# Editing an antibody against a DUF2922 protein

A single phenylalanine, set in a loop, is the only aromatic residue in the site we are looking at. Around it lie greasy side chains from a helix and neighbouring strands, along with polar and positively charged groups. Our target is a DUF2922 domain-containing protein from Paenibacillaceae, possibly just one domain of it, and our binder is an antibody Fv.

Here is the target: MKTLEMIFATSDGGTMRITVSNPKIPIDPAQVTAVMDLVVAKQLFATMSGRIIGKKSARVVDQTATPVSIA

And here is the starting design: VH: EVQLVESGGGLIQPGGSLRLSCAASGLDEDEDFMHWVRQAPGKGLEWVSVLLLIGFEEYADSVKGRFTISRNNSKNTLYLQMNSLRAEDTAIYYCARQDSGALDSWGQGTLVTVSS VL: DIQMTQSPSSVSASVGDRVTITCRASQGIYRSLAWYQQKPGKAPQLLIYAVSSRASGVPPRFSGSGSGTDFTLTITSLQPEDFASYYCQQNFGTLRFTFGGGTKVEIK

Predicted complex (target, then binder):
């Protein structure tokens, strides 16, 4: 299962993570940048103690689970 | 002034398909997160889907795999393609625009009735 | 998903009464909470966003508060036009939204 994580800087010096489940692959970096810019400009999400002030990073996290046999 | 107008609702049999439209004025739908929210008769609000652009959409689990949100940027129109319709999909369907963490503009809604 | 539990499901009150509606989130959502008003036969309208900010044109008798997982909408002097259903909503950490189950306010 793949998840896109967008990481933003917050005014209190921390970060905020916003996730998109099952993103379209391959990831288009220009579209991710545009979306993140909109989130910053429109202040669409609240944070713990500040506001989103800029982009920090983005990544795709791919998680798999391998069964372990137990007797 | 933002105005959203839904259309495409109607009566359909179970298993059928229907496409809803949301025409916008006063905003460019391709620059905003746009949502579909539904309300079954006598019931509360249920979030259905959101889109900004392809690859940046989410669906409620109740509709995932059956419904597809999309837009036509040249017509400033949002769509909801509803396939494999079920009686529980009967509802008024609203489109809405996200701003400031909330839905600040709503259409009037379009009724979808799924029955034999 | 983050679940929103709203209470009460309905309330009967008189003009001038103070009405309190609560929402509880299944996990912390910080300030990612909004309230909507829906009058009979109409689309919902945004009432409060970011916990406590009133949308344009919303009278000051409507106020929002809360922290952590517990949030409150208060109408300090109920008016006849406040007969409506009220819904809370969250969008913390994802693009997905969740609504509370709603509270119907009936004027006696």
């Amino acid at each position: 299962m793949k998840t896109l994580e967008m990481i933003f800087a917050t005014s209190d010096g921390g970060t905020m993570r916003i996730t998109v489940s099952n993103p379209k692959i391959p990831i288009d970096p220009a579209q991710v940048t545009a979306v993140m810019d909109l989130v910053v400009a429109k202040q669409l999400f609240a944070t713990m103690s500040g506001r989103i002030i800029g982009k920090k990073s983005a990544r795709v996290v791919d998680q798999t689970a391998t069964p372990v046999s137990i007797a | 002034e933002v105005q959203l107008v839904e259309s495409g609702g109607g009566l359909i049999q179970p298993g059928g398909s229907l496409r809803l439209s949301c025409a916008a004025s006063g905003l460019d739908e391709d620059e905003d997160f746009m949502h579909w929210v539904r309300q079954a008769p006598g019931k509360g609000l249920e979030w259905v889907s959101v889109l900004l652009l392809i690859g940046f959409e989410e669906y409620a689990d109740s509709v995932k795999g059956r419904f597809t949100i999309s837009r036509n940027n040249s017509k400033n129109t949002l769509y909801l393609q509803m396939n494999s319709l079920r009686a529980e999909d009967t509802a008024i369907y609203y489109c809405a625009r996200q701003d400031s963490g909330a839905l600040d503009s709503w259409g009037q809604g379009t009724l979808v009735t799924v029955s034999s | 998903d983050i679940q929103m539990t709203q209470s009460p499901s309905s309330v009967s009150a008189s003009v001038g009464d103070r009405v309190t509606i609560t929402c509880r989130a299944s996990q912390g959502i910080y300030r990612s909470l909004a309230w909507y008003q829906q009058k009979p036969g109409k689309a919902p309208q945004l009432l409060i966003y970011a916990v406590s900010s009133r949308a344009s044109g919303v009278p000051p008798r409507f106020s929002g508060s809360g922290s952590g997982t517990d949030f409150t909408l208060t109408i300090t002097s109920l008016q006849p036009e406040d007969f409506a259903s009220y819904y809370c909503q969250q969008n913390f950490g994802t693009l997905r939204f969740t609504f509370g189950g709603g509270t119907k306010v009936e004027i006696k």

Every structure and binding effect you will meet is computed, not measured. H: and L: mark the binder's heavy and light chains, and residues without a prefix belong to the target. Numbering is sequential along each chain. We compare each mutant with the running best, beginning with the starting design.

## H:Phe56Lys

For this binder, H:Phe56Lys is predicted to hinder binding severely. The phenylalanine, in CDR-H2, nestles among Leu4, Val20, Gln31, Val32 and Val35, whereas the lysine mutant cannot be placed reliably. Putting a charge into such an oily patch is probably costly, so the phenylalanine stays.

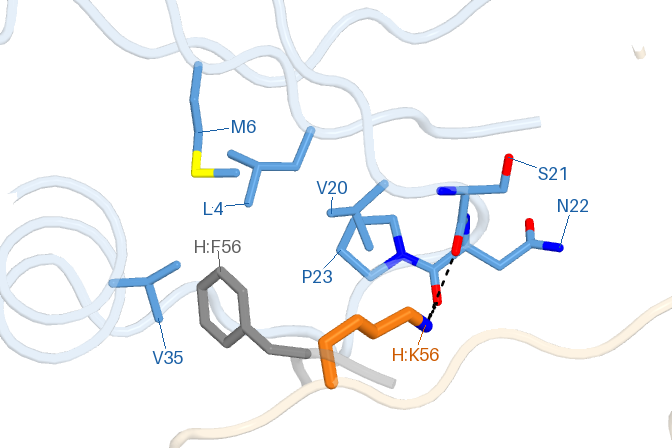
H:Phe56Lys near Leu4, Val20 and Val35, with the old side chain gray, the new one orange and target residues blue. Here and below, any dashes link polar atoms that lie close in one sampled model; only those that persist from model to model count as bonds in the text.

## H:Gly101Asp

H:Gly101Asp appears detrimental to predicted binding. This CDR-H3 glycine makes a backbone-to-backbone hydrogen bond with Leu44. With aspartate the model is uncertain, though an added side chain could well disturb so close an approach. We set it aside.

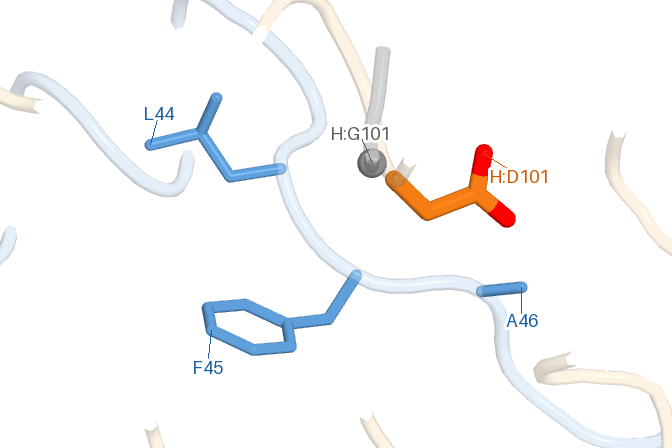
H:Gly101Asp beside Leu44, Phe45 and Ala46.

## H:Ser100Met

All told, the H:Ser100Met variant is expected to bind about as before. The serine only grazes Gln43 and Leu44. Methionine lies against Gln43 and Ala46 and forms a backbone hydrogen bond with Leu44, while H:Glu31 reaches Leu38. More contact brings no clear gain, and serine stays.

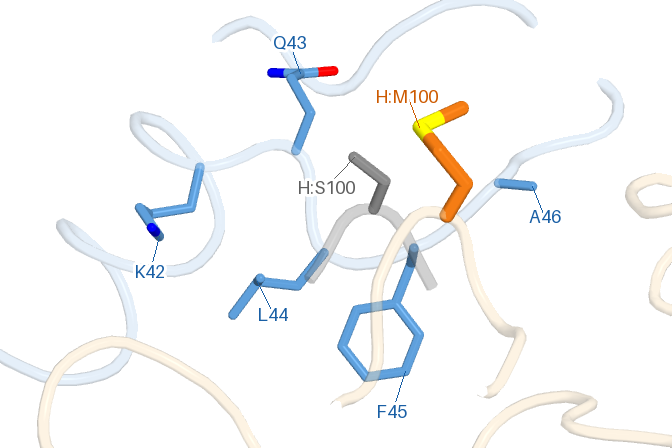
H:Ser100Met with Gln43, Leu44 and Ala46.

## H:Asp99Glu/L:Thr94Leu

With H:Asp99Glu/L:Thr94Leu, the binder may well bind far less avidly, by prediction. The aspartate brushes Lys42 and Leu44, and the CDR-L3 threonine brushes Ile18, Thr19 and Phe45. Both replacements are larger and might crowd the interface, but there is no dependable structure and we cannot divide the blame. Neither is kept.

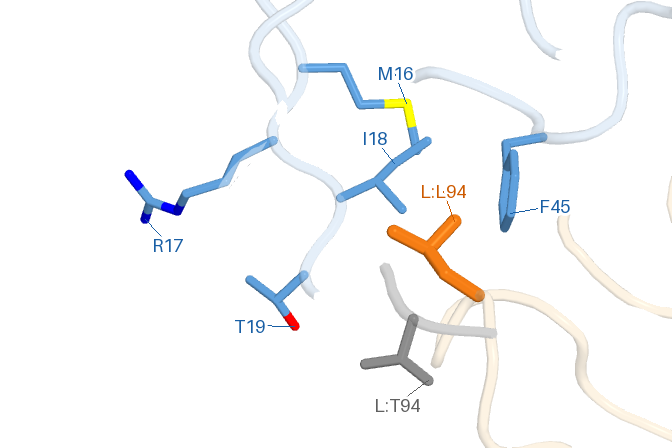
L:Thr94Leu, laid onto the earlier design's pose, near Ile18, Thr19 and Phe45.

## H:Leu52Tyr

In the model, H:Leu52Tyr hinders binding. Leucine rests on the helix at Val35 and Leu38, while the tyrosine mutant finds no convincing pose. A rigid ring with a hydroxyl may be too large or too polar here, and we keep the leucine.

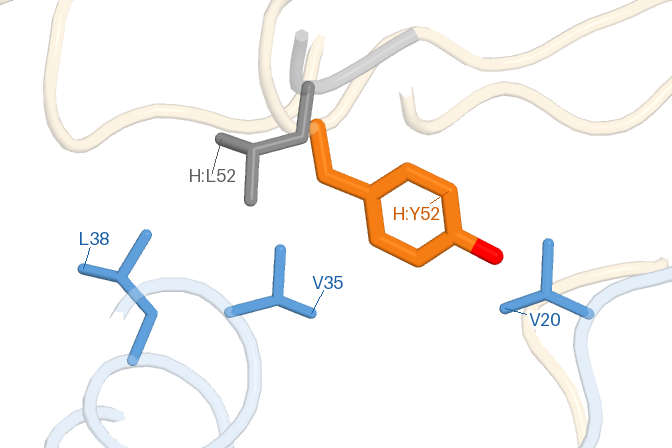
H:Leu52Tyr facing Val20, Val35 and Leu38.

## H:Leu53Ser

H:Leu53Ser appears beneficial to computed binding. Leucine leans on Val35, whereas serine hydrogen-bonds to Gln31, one helical turn away. The backbone of H:Ile54 now bonds to Gln31 too, and H:Phe56 reaches Met6. A small polar residue seems to let the loop engage the glutamine's amide. This mutant becomes the running best.

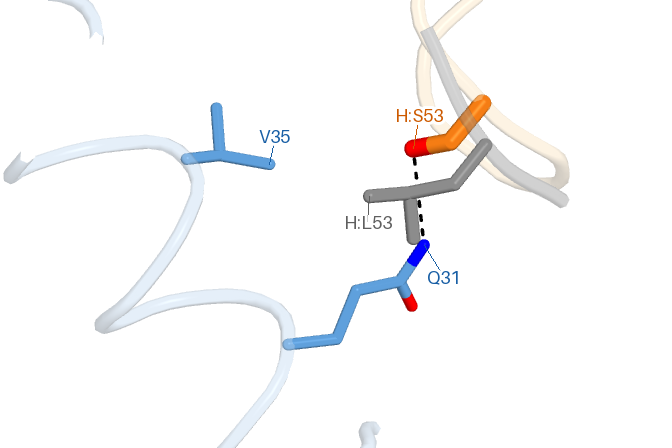
H:Leu53Ser beside Gln31 and Val35.

## H:Gly101Gln

All told, the H:Gly101Gln variant is predicted to bind more weakly. Glutamine settles against Phe45 and Ala46, but the backbone bond to Leu44 goes. Over in CDR-H2, H:Ile54 leaves Lys24, and H:Phe56 leaves Met6 and Val20. In this setting the losses apparently outweigh the new packing, and the running best stands.

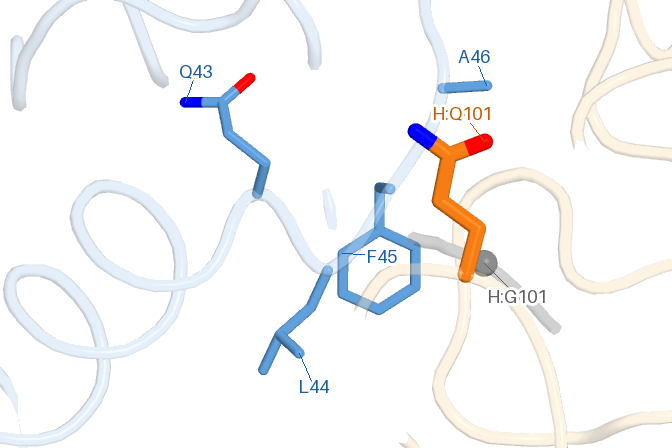
H:Gly101Gln alongside Leu44, Phe45 and Ala46.

## H:Phe33Trp/L:Tyr30Asn

With H:Phe33Trp/L:Tyr30Asn, the modelled binder may well hold on less avidly. In CDR-H1, tryptophan keeps the phenylalanine's contacts with Leu44 and Phe45 and adds Val39. In CDR-L1, asparagine touches Met48 as tyrosine does. Yet H:Ser53 loses its bond to Gln31, H:Ile54 loses Lys24 and H:Phe56 loses Met6. Either edit could be unsettling CDR-H2, and both are dropped.

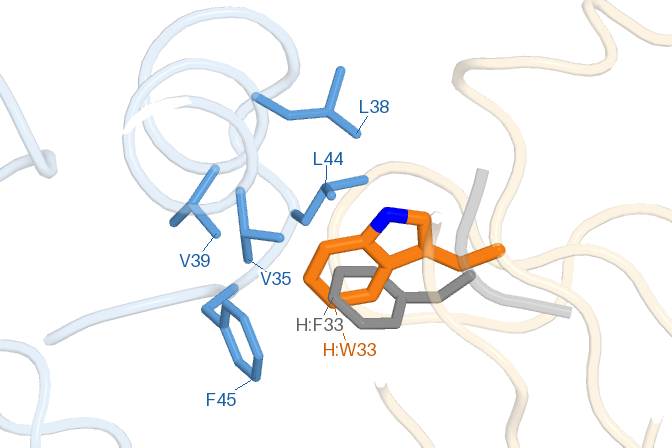
H:Phe33Trp with Val39, Leu44 and Phe45.

## H:Gly55Ser

For this binder, H:Gly55Ser is expected to hinder binding. The glycine skims Val20, Pro23 and Lys24. Serine gains a hydrogen bond to Gln31, but H:Ser53 and H:Ile54 both lose theirs. That looks like a poor trade, perhaps because the loop needs glycine's backbone freedom, so glycine stays.

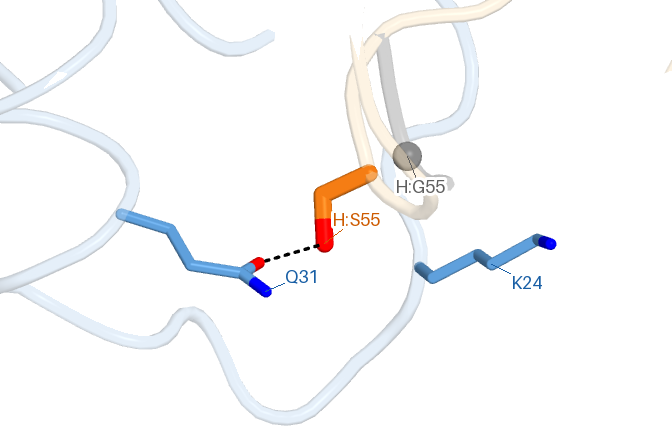
H:Gly55Ser near Lys24 and Gln31.

## L:Ser32Thr/L:Leu95Pro

L:Ser32Thr/L:Leu95Pro appears detrimental to binding in the prediction. Threonine gives up the serine's hydrogen bond to the Ala46 backbone. Proline keeps the leucine's contact with Val20 and exchanges Phe45 for Ile18. H:Phe33 gains Val35 and Val39, and H:Glu58 gains Val20, but H:Ile54 and H:Phe56 shed contacts. This mutant cannot separate the two edits, and we leave it behind.

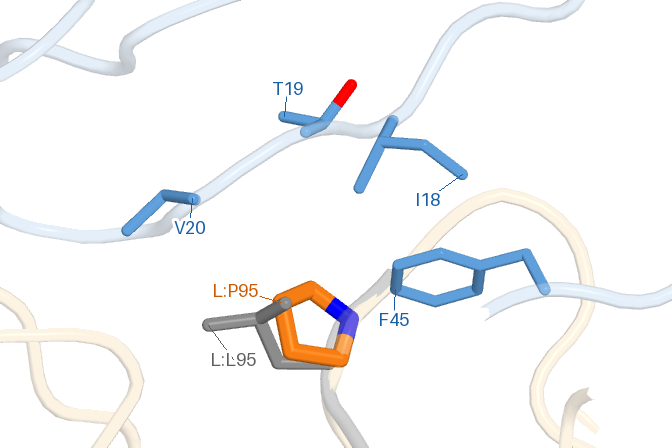
L:Leu95Pro with Ile18, Val20 and Phe45.

## L:Ser32Lys

All told, the L:Ser32Lys variant is computed to bind much more weakly. The serine's hydroxyl bonds to the Ala46 backbone, while lysine yields no trustworthy pose. A long, charged chain presumably cannot reproduce that short-range contact. The running best is unchanged.

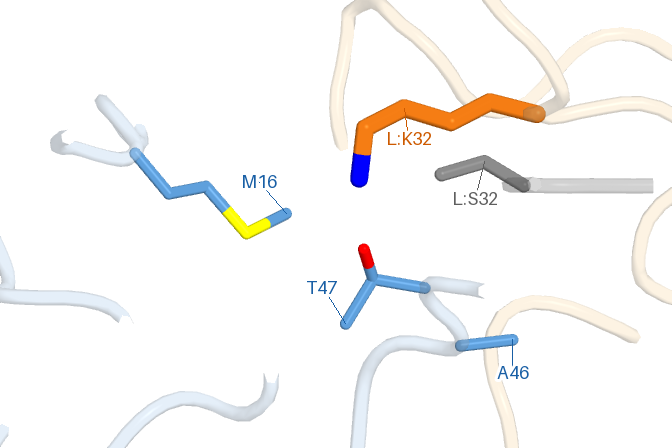
L:Ser32Lys near Met16, Ala46 and Thr47.

## H:Ile54Pro/H:Gly101Gln

With H:Ile54Pro/H:Gly101Gln, the binder may well bind more avidly, the model suggests. Proline gives up the isoleucine's contact with Lys24 but retains the backbone bond to Gln31. Glutamine again trades the Leu44 bond for packing on Phe45 and Ala46, and this time it also bonds to the Gln43 backbone, as does H:Ser100. H:Glu31 gains a backbone bond to Lys42 and L:Tyr30 reaches Thr47, although H:Gln98 loses its bond to Leu44.

Remember that the glutamine alone lowers predicted binding on this same background. So the proline seems to make the difference, perhaps by stiffening CDR-H2, though whether it needs the glutamine is untested. Both edits enter the running best.

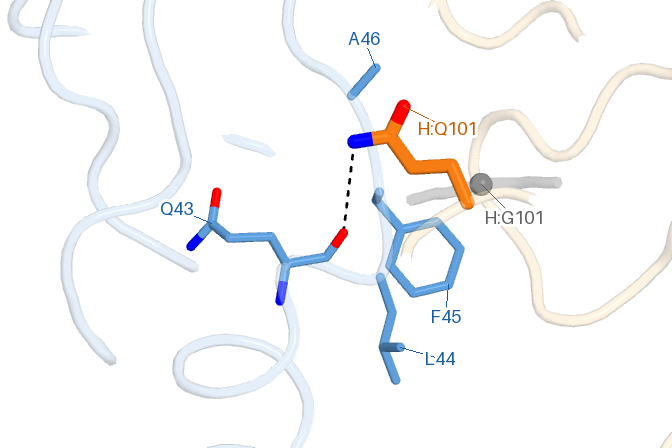
H:Gly101Gln with Gln43, Phe45 and Ala46.

## L:Gly93Pro

For this binder, L:Gly93Pro is predicted to hinder binding badly. The glycine pairs its backbone with that of Thr19, on a target strand. Proline, which has no amide hydrogen and a constrained backbone, loses that bond and meets Met16 and Phe45 instead. Despite gains elsewhere, H:Ser53 parts from Gln31, H:Leu52 from Leu38 and H:Phe56 from Met6. The strand pairing probably helps position the whole binder, and glycine stays.

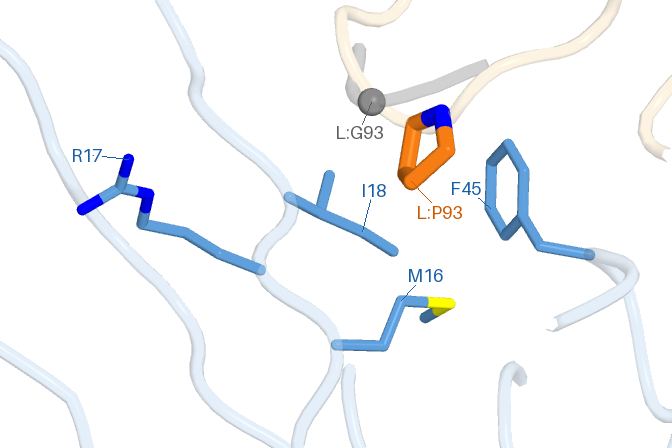
L:Gly93Pro near Met16, Ile18 and Phe45.

## L:Leu95Pro

L:Leu95Pro appears beneficial to modelled binding. Leucine here touches Val20, while proline covers both Ile18 and Val20. H:Phe33 gains Val35, Val39 and Phe45, although H:Leu52 loses Leu38 and H:Phe56 loses Met6 and Val20. The compact ring may let the binder seat more snugly. The earlier setback with this proline could therefore reflect L:Ser32Thr or the different background. We have a new running best.

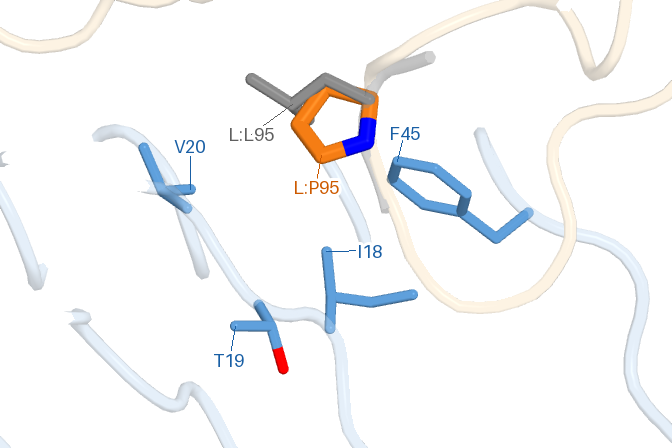
L:Leu95Pro alongside Ile18, Val20 and Phe45.

## H:Asp32Tyr

All told, the H:Asp32Tyr variant is expected to bind more weakly. This CDR-H1 aspartate forms a salt bridge with Lys42, whereas tyrosine merely grazes Leu38. H:Glu31 picks up a salt bridge to the lysine, but apparently cannot make up the loss. We keep the aspartate.

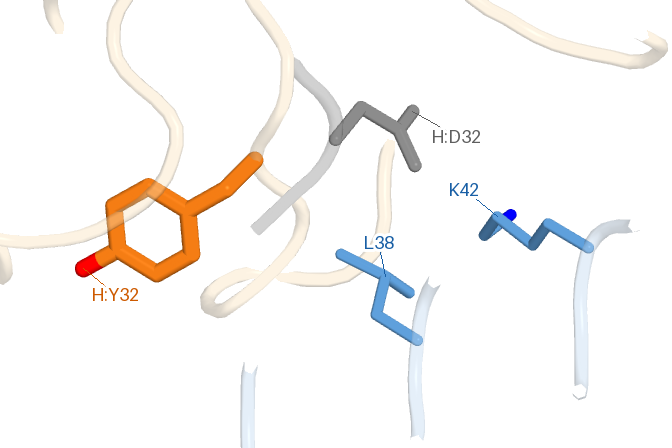
H:Asp32Tyr near Leu38 and Lys42.

## H:Ser100Gly

With H:Ser100Gly, the binder may well bind less avidly, according to the prediction. Both residues only skim Lys42, Gln43 and Leu44, and L:Pro95 even gains Phe45, so the contacts do not explain this. Since methionine is tolerated here in the starting design, glycine may simply make the loop too flexible. Serine stays.

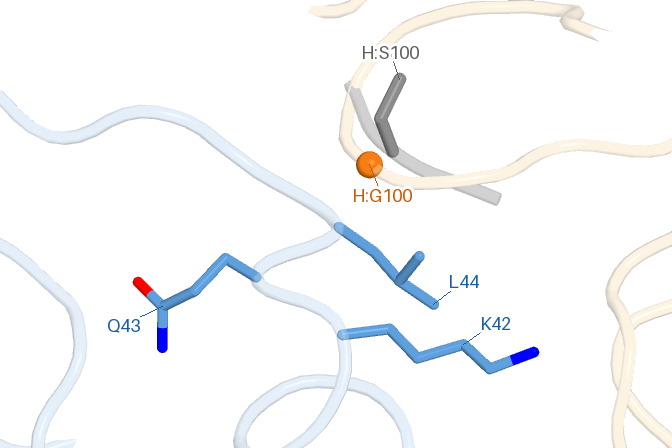
H:Ser100Gly beside Lys42, Gln43 and Leu44.

## What this target wants

The overall best carries H:Leu53Ser/H:Ile54Pro/H:Gly101Gln/L:Leu95Pro. It has a confidently modelled interface and is predicted to bind far better than the start.

Here is its sequence: VH: EVQLVESGGGLIQPGGSLRLSCAASGLDEDEDFMHWVRQAPGKGLEWVSVLLSPGFEEYADSVKGRFTISRNNSKNTLYLQMNSLRAEDTAIYYCARQDSQALDSWGQGTLVTVSS VL: DIQMTQSPSSVSASVGDRVTITCRASQGIYRSLAWYQQKPGKAPQLLIYAVSSRASGVPPRFSGSGSGTDFTLTITSLQPEDFASYYCQQNFGTPRFTFGGGTKVEIK

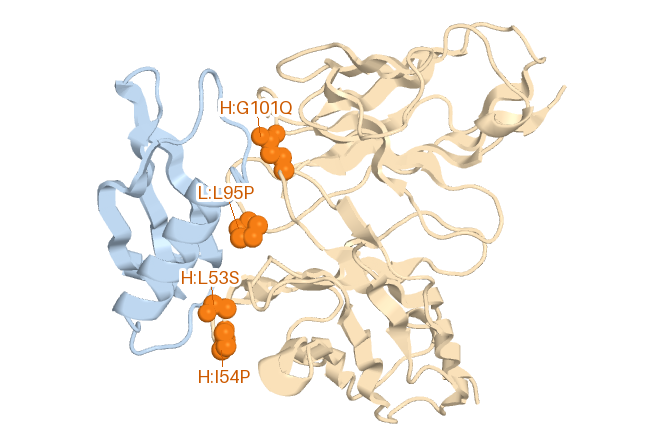
The final complex, with the target pale blue, the binder pale orange and the changed side chains as orange spheres.

The predictions favor a hydrophobic centre. H:Phe33 spans Val35, Leu38, Val39, Leu44 and Phe45, and H:Phe56 sits among Leu4, Ile27, Gln31 and Val32. Smaller nonpolar residues fill in, with H:Leu52 on Val35 and L:Pro95 on Ile18 and Val20.

Around that centre, they favor well-placed polar partners. Gln31 takes hydrogen bonds from H:Ser53 and the H:Pro54 backbone, Ser21 pairs with H:Glu58, and Lys42 forms salt bridges with H:Asp32 and H:Asp99. Glycines at H:55 and L:93 bond backbone to backbone with Lys24 and Thr19. H:Gln101 covers Phe45 and Ala46, but is favored only in the company of H:Pro54.

The predictions advise against charge at H:56 or H:101, a bulky ring at H:52, and glycine at H:100. They also favor keeping the acid at H:32, the small serine at L:32 and both backbone-bonding glycines. Above all, judge an edit by the whole interface, because a contact gained in one loop can cost others elsewhere.